Mutating a nanobody against the chaperone modulator CbpM

Target, CbpM from Flavobacterium: MENTELIIVEVFCAEYRVEPALIEELNEFGLIDFVQTNGQNYIHSDHLRQIEKIIQFHNELNINKEGIEVILDLLERINTANQHAKYLQDKLRLYE

Starting nanobody (VHH): EVQLVESGGGLVQPGGSLRLSCAASGRRASSLIRGWFRQAPGQEREFVALIFPEFGSADYSDSAKGRFTISRDNAKNTVYLQMNSLKPEDTGVYFCAAQSGLWPGSVYWGQGTQVTVSS

The site was mostly helical. One part ran along the target from Glu69 to Lys91, and another took in His47, Gln50, Ile51 and Ile54, with loop residues nearby. In the starting design, the nanobody's CDR1 lay against target residues from Glu69 to Gln83, CDR2 covered Thr80 to Tyr87, and CDR3 reached from Leu72, Leu75 and Glu76 across to the patch around Gln50. Residues are numbered sequentially along each chain, not by an antibody scheme.

All structures and binding effects described here were inferred by computation, and none was observed in an experiment. Each design was made from, and compared with, the best one so far, called the template. Mutations are always in the nanobody.

Design 1. The Ile33→Leu + Ser57→His mutations were predicted to spare affinity for the target. In CDR1, Ile33 had packed against the target's Thr80 and Gln83, which leucine only grazed. In CDR2, histidine took over the role of Ser57, both hydrogen bonding to the target's His84 and resting against it. A salt bridge also appeared between the nanobody's Glu54 and the target's Arg77. Small losses and gains may have cancelled, but the two mutations were not tested apart. The starting design remained the template.

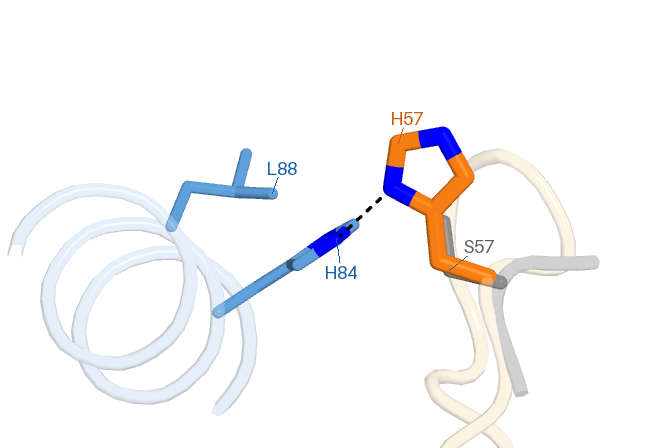
Ser57→His beside the target's His84 and Leu88, with the old side chain in gray, the new one in orange and target residues in blue. Here and below, any dashes link polar atoms that lie close in one sampled model; the text counts only contacts that most of the models share.

Design 2. For predicted binding to the target, Phe52→Tyr was neutral. This CDR2 ring lay against the target's Gln83, His84 and Tyr87, and tyrosine kept the same neighbours without finding a hydrogen bond for its hydroxyl. Elsewhere, the nanobody's Ser31 and Glu54 both engaged the target's Arg77, to no clear benefit. The shared aromatic ring seemed to be what this surface used. Phe52 was kept.

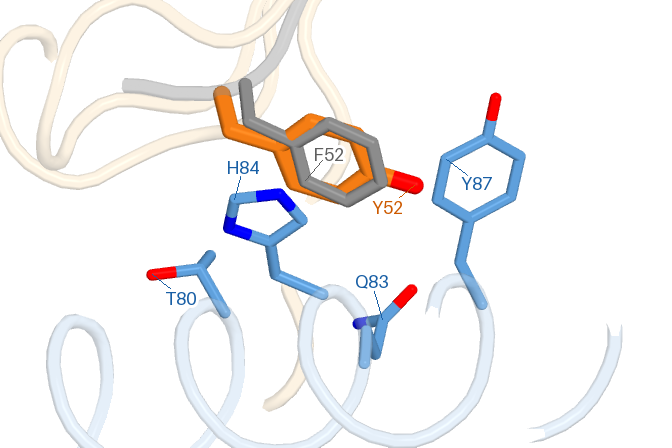
Phe52→Tyr with the target's Thr80, Gln83, His84 and Tyr87.

Design 3. In the Ser100→His variant, the modelled interaction with the target was weakened. Ser100, in CDR3, had donated a hydrogen bond to the target's Glu76. The variant could not be placed reliably on the target, so its contacts were unknown. An imidazole can also bond to a carboxylate, but it is larger than a serine side chain and may not have suited the spacing. The mutation was dropped.

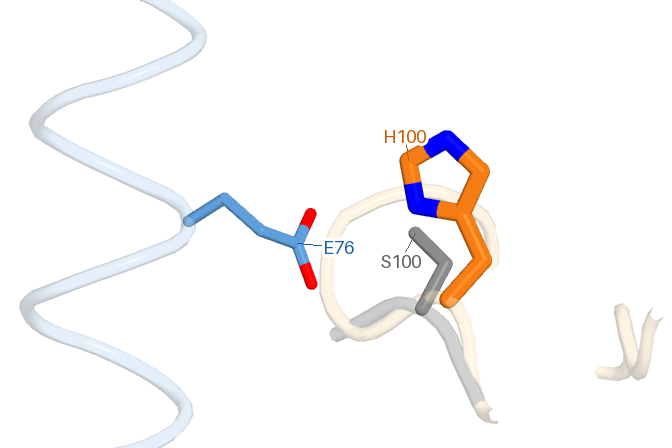
Ser100→His and the target's Glu76.

Design 4. Judged against the template, Phe52→Met conferred diminished binding in the prediction. No dependable binding geometry emerged to replace the packing of Phe52 on the target's Gln83, His84 and Tyr87. Since tyrosine had been tolerated here, the likely explanation was that a flat ring suited these neighbours better than a flexible chain, even a hydrophobic one. The template was unchanged.

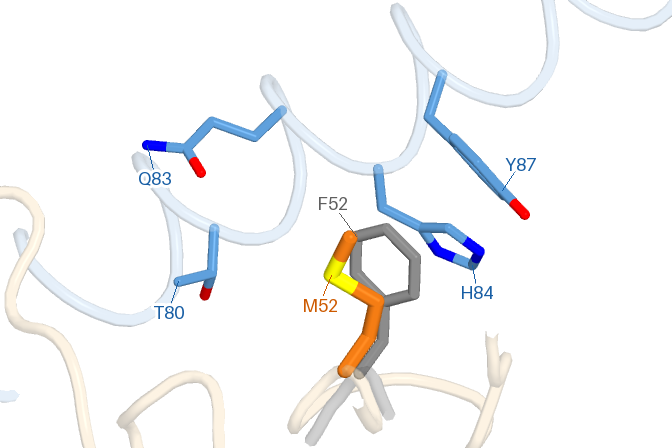
Phe52→Met with the target's Thr80, Gln83, His84 and Tyr87.

Design 5. The Gly101→Ala mutation boosted predicted affinity for the target. Glycine at this CDR3 position had offered only a backbone hydrogen bond to the target's Glu76. Alanine kept that bond and added packing against Asn79 and Thr80 on the same helix. Next door, the nanobody's Leu102 gained a backbone hydrogen bond to Glu76 and contact with the target's Gln50, and the Glu54 salt bridge to Arg77 reappeared. The methyl group probably filled a small gap, and it may also have steadied the loop, since alanine allows fewer backbone conformations than glycine. This design became the template.

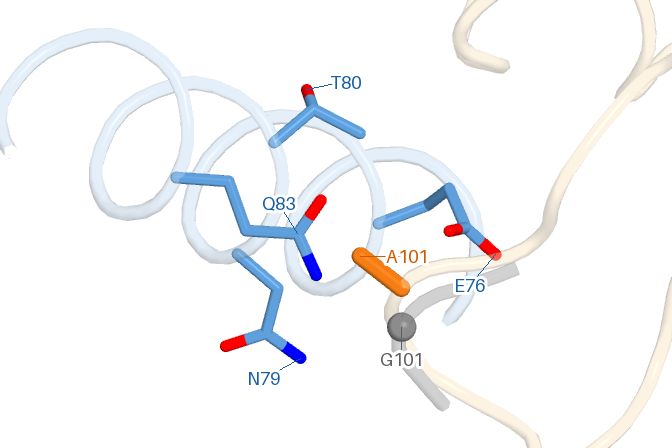
Gly101→Ala with the target's Glu76, Asn79, Thr80 and Gln83.

Design 6. For computed binding to the target, Trp103→Met was strongly detrimental. The CDR3 tryptophan had spread across the target's His47, Gln50, Ile51 and Ile54, whereas the methionine variant had no trustworthy placement. An indole presents a broad, rigid face that can cover aliphatic and polar side chains together. Methionine presumably offered too little surface to hold this patch. Trp103 stayed.

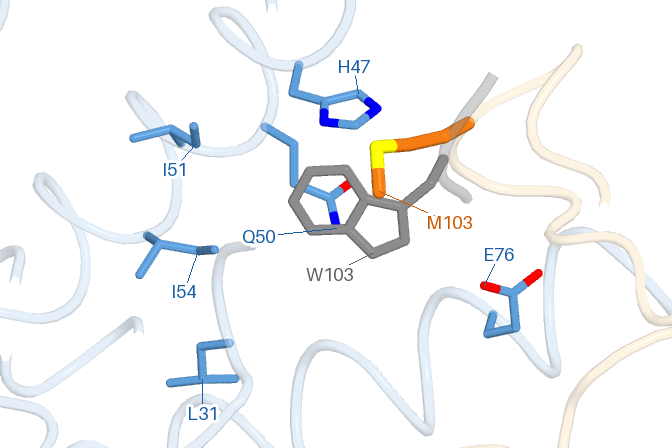
Trp103→Met with the target's Leu31, His47, Gln50, Ile51, Ile54 and Glu76.

Design 7. In the Arg27→Asp variant, the predicted interaction with the target was preserved. Arg27, in CDR1, had packed on the target's Glu69 and formed a salt bridge with it. Aspartate gave that up, settled against the target's Gly30 and came close to the like charge of Asp33. These contacts looked less favourable and did not explain the tolerance. Possibly the salt bridge was worth little, particularly as Arg28 had also been paired with Glu69 from the start. The mutation was not carried forward.

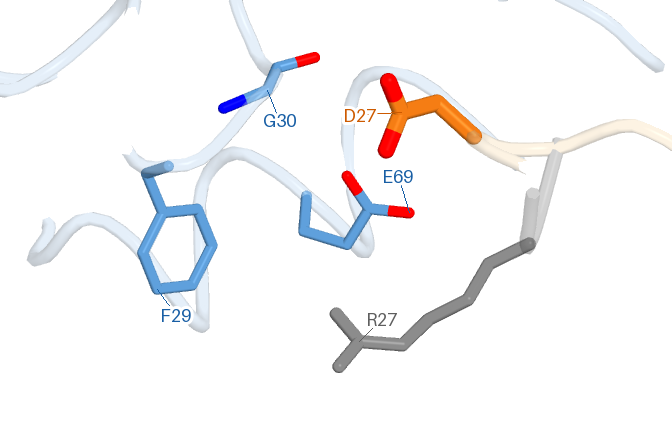
Arg27→Asp with the target's Phe29, Gly30 and Glu69.

Design 8. Relative to the template, Ser31→Ala + Pro104→Phe gave poorer predicted binding. In CDR1, alanine lost the hydrogen bond from Ser31 to the target's Asp73, though it still packed on Glu76 and Arg77 and made a backbone bond to Thr80. In CDR3, phenylalanine touched the target's Asp46 but lacked the backbone bond that Pro104 had made to His47. The nanobody's Trp103 also came away from Ile51 and Ile54, and Leu102 from Gln50. Removing the proline may have reshaped the loop, although the cost could not be assigned to either mutation. Both were discarded.

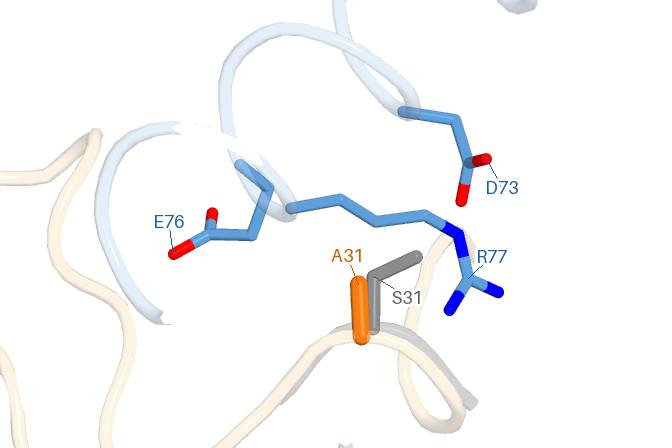
Ser31→Ala with the target's Asp73, Glu76 and Arg77.

Design 9. The Trp103→Tyr mutation was predicted to compromise affinity for the target. Tyrosine still lay on the target's His47 and Gln50 and found a hydrogen bond to the backbone of Leu31, but it no longer packed on Ile51 or Ile54. The nanobody's Ala101 lost contact with Thr80, and Leu102 lost both its contact with Gln50 and its backbone bond to Glu76. New contacts from CDR1 did not make up for this. Together with design 6, the result suggested that the position needed the full reach of the indole. The template was retained.

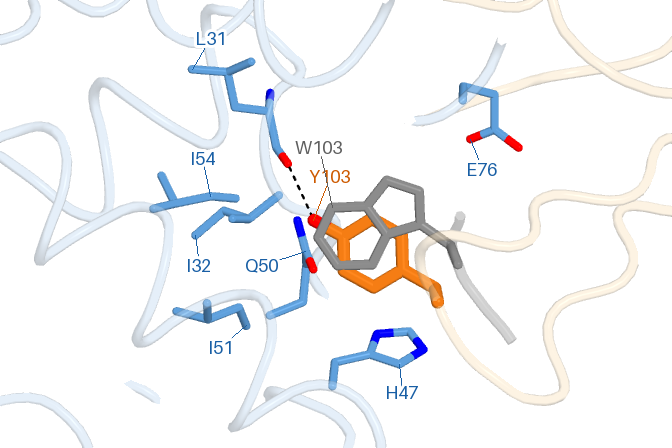
Trp103→Tyr with the target's Leu31, Ile32, His47, Gln50, Ile51, Ile54 and Glu76.

Design 10. For binding to the target, Ser100→Arg was predicted to be severely detrimental. Arginine might seem a natural partner for the target's Glu76, yet it hardly met that residue and made no salt bridge to replace the serine's hydrogen bond. The nanobody also lost the contacts of Ser31 with Asp73, Leu32 with Glu76 and Leu102 with Gln50. As with histidine, the side chain was probably too large, and here it appeared to disturb both CDR1 and CDR3. Ser100 was kept.

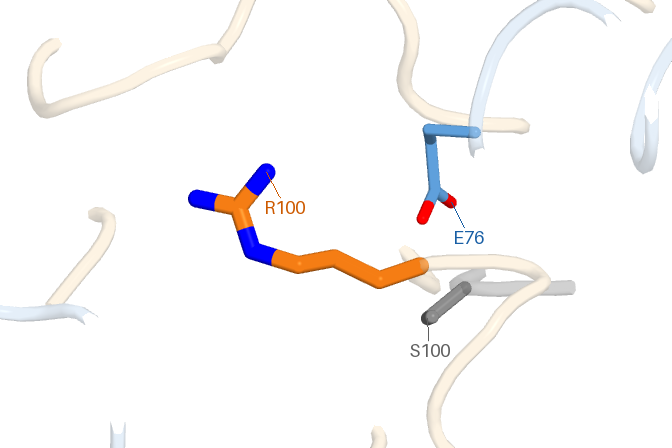
Ser100→Arg and the target's Glu76.

Design 11. In the Leu102→Phe variant, the computed interaction with the target was strengthened. Leucine had packed among the target's Gln50, Leu72, Leu75 and Glu76, with a backbone hydrogen bond to Glu76. Phenylalanine held all of these and added a backbone bond to Gln50. In CDR1, Arg27 and Arg28 picked up contacts with the target's Phe29 and Leu72, but these had also appeared in design 9, which fared worse. The gain more plausibly came from the larger ring filling the partly hydrophobic space beside the two leucines. This design, carrying Ala101 and Phe102, became the template.

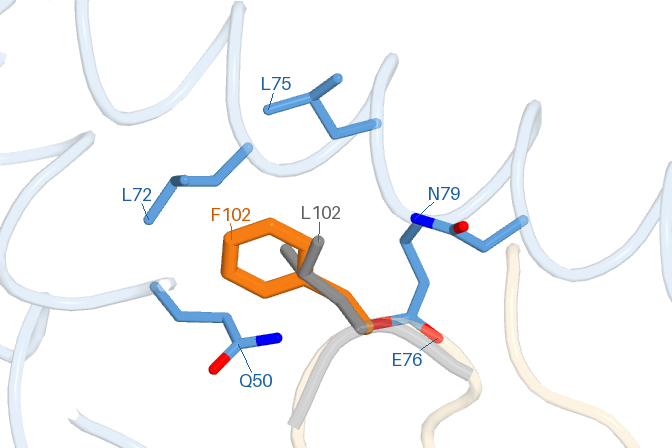
Leu102→Phe with the target's Gln50, Leu72, Leu75, Glu76 and Asn79.

Design 12. Judged against the template, Phe55→Tyr + Trp103→Leu conferred greatly diminished binding in the model. Phe55, in CDR2, had rested on the target's His84, and Trp103 had covered His47, Gln50, Ile51 and Ile54. The double mutant gave no credible arrangement from which to read new contacts. Earlier replacements of Trp103 made the smaller leucine the likelier cause, but this design could not separate the two mutations. Neither was adopted.

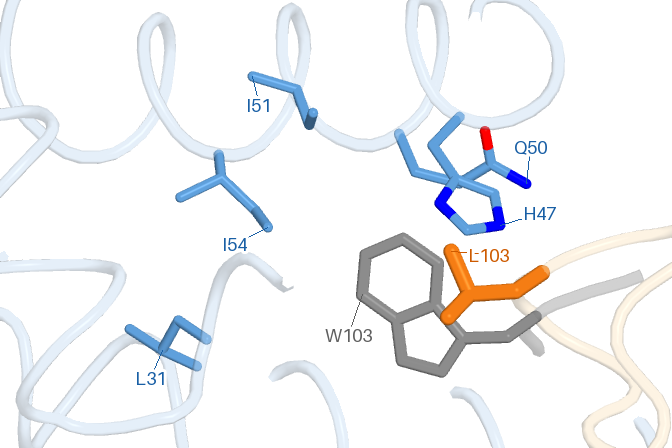
Trp103→Leu with the target's Leu31, His47, Gln50, Ile51 and Ile54.

Design 13. The Val107→Glu mutation spared predicted affinity for the target. Neither valine nor glutamate at this CDR3 position made any persistent contact with CbpM. The side chain apparently lay outside the interface, where even a new charge mattered little. The template kept Val107.

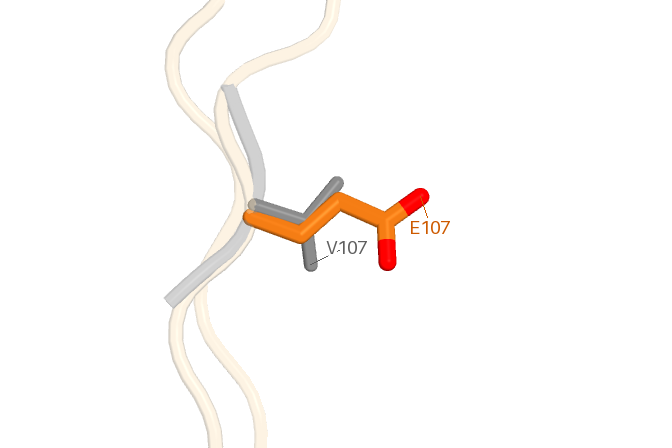
Val107→Glu, with no target residue near enough to be drawn.

Design 14. For modelled binding to the target, Ser100→Tyr was detrimental. Tyrosine leaned against the target's Glu76 but did not reproduce the serine's hydrogen bond. In CDR2, the backbone bond from Ala58 to the target's Tyr87 was lost as well. Keeping a hydroxyl was evidently not enough when it sat at the far end of a ring. Histidine, arginine and tyrosine together pointed to a need for a short hydrogen bond donor here, and the serine stayed.

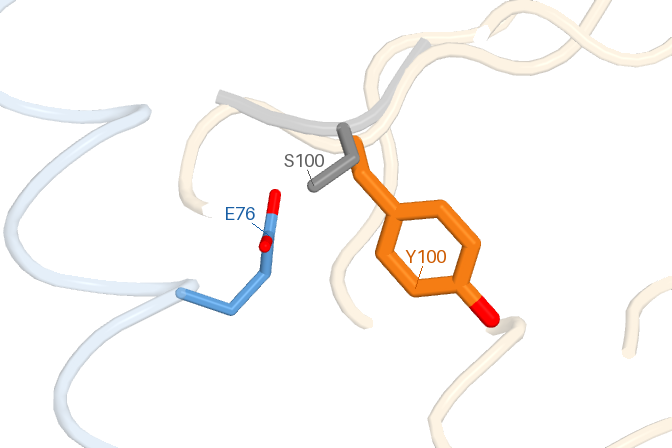
Ser100→Tyr and the target's Glu76.

Design 15. In the Phe52→Met + Phe102→Asp variant, the predicted interaction with the target was greatly weakened. The pair removed one ring from the target's Gln83, His84 and Tyr87 and another from Gln50, Leu72, Leu75 and Glu76, and the complex could not be modelled with confidence. Met52 had already been unfavourable alone. Asp102 probably added to the damage by bringing a negative charge next to the target's leucines and the acidic Glu76, though it was not tested by itself. Both mutations were dropped.

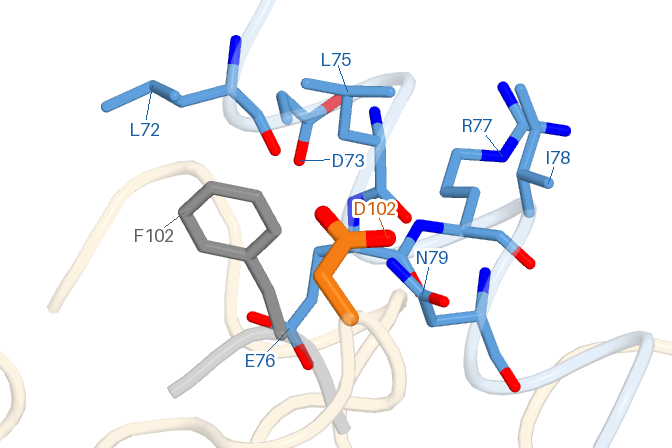
Phe102→Asp, with the variant laid onto the earlier design's pose, beside the target's Leu72, Asp73, Leu75, Glu76, Arg77, Ile78 and Asn79.

Design 16. Compared with the template, Leu32→Phe + Phe102→Leu conferred weaker predicted binding. In CDR1, phenylalanine packed on the target's Glu76 just as Leu32 had. Returning position 102 to leucine kept its packing partners but gave up the backbone bond to Gln50. The nanobody's Ala58 lost its bond to Tyr87 and Pro104 its contact with Gln50, while Asp59 gained a salt bridge to the target's Lys91. Undoing the gain of design 11 could account for the result, leaving the effect of Phe32 uncertain. The template was unchanged.

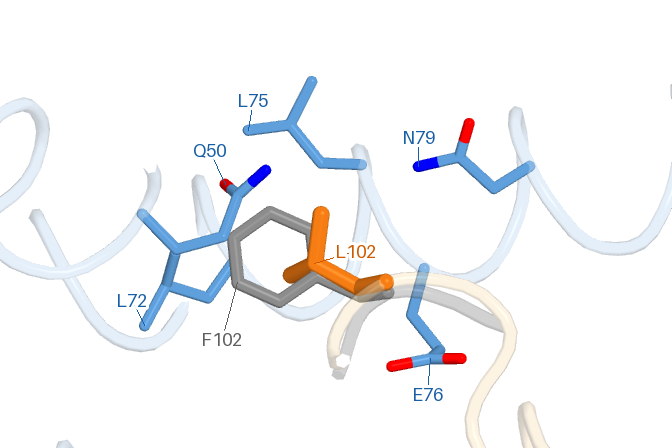
Phe102→Leu with the target's Gln50, Leu72, Leu75, Glu76 and Asn79.

Design 17. The Phe55→Tyr + Gly105→Ala mutations were predicted to boost affinity for the target. Tyr55 kept the contact with the target's His84 and extended to Ala81. In CDR3, Gly105 had only brushed the target's Met1, whereas alanine packed on His44 and His47 and made a backbone hydrogen bond to His47. Its neighbour Pro104 settled against Asp46 and His47. CDR1 loosened, with Ser31 leaving Asp73 and Glu76 and Ile33 leaving Thr80. The new packing apparently outweighed these losses, but neither mutation could be credited alone. Tyr55 was at least compatible with a good design, which supported the suspicion of Leu103 in design 12. Both mutations were kept.

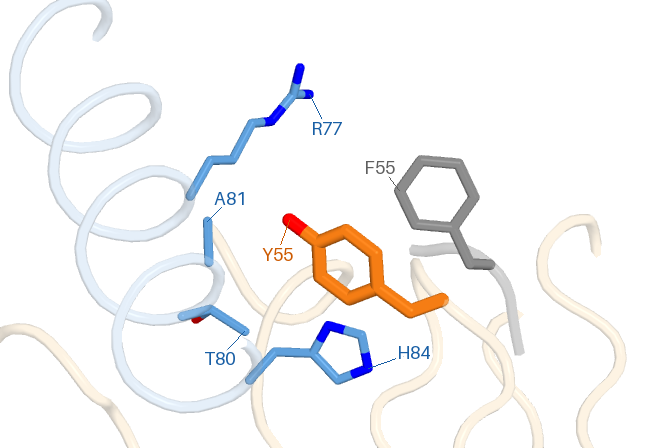
Phe55→Tyr with the target's Arg77, Thr80, Ala81 and His84.

Design 17 was the best overall. It carried Phe55→Tyr + Gly101→Ala + Leu102→Phe + Gly105→Ala, had a confidently modelled interface, and was predicted to bind far better than the starting nanobody.

Final sequence: EVQLVESGGGLVQPGGSLRLSCAASGRRASSLIRGWFRQAPGQEREFVALIFPEYGSADYSDSAKGRFTISRDNAKNTVYLQMNSLKPEDTGVYFCAAQSAFWPASVYWGQGTQVTVSS

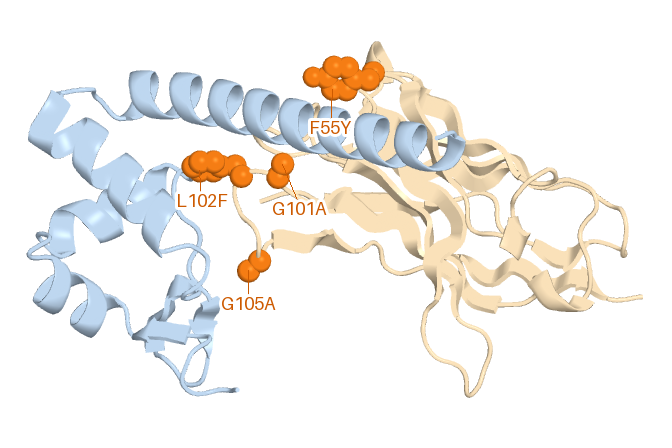
The whole final complex, with the target in pale blue, the nanobody in pale orange and the side chains that differ from the start as orange spheres.

For this target, the predictions favoured an interface carried by CDR3 positions 100 to 103. They favoured a short hydrogen bond donor, serine, at 100 facing the target's Glu76, and alanine over glycine at 101 against Asn79 and Thr80. Phenylalanine was preferred at 102 beside the target's Leu72 and Leu75, and tryptophan at 103 across His47, Gln50, Ile51 and Ile54. In CDR2, position 52 called for an aromatic ring, phenylalanine or tyrosine, against the target's Gln83, His84 and Tyr87. Tyr55 and Ala105 were favoured as a pair, adding packing at either end of the site.

The predictions argued against bulky residues at 100, even positively charged ones, smaller residues at 103 and methionine at 52. Aspartate at 102 and replacement of Pro104 were also suspect, though each was tried only alongside another mutation. Acidic residues at 27 and 107 made little difference. Overall, the designs with the best predicted binding added modest amounts of close packing while preserving the large rings and the CDR3 hydrogen bonds to the target's Glu76.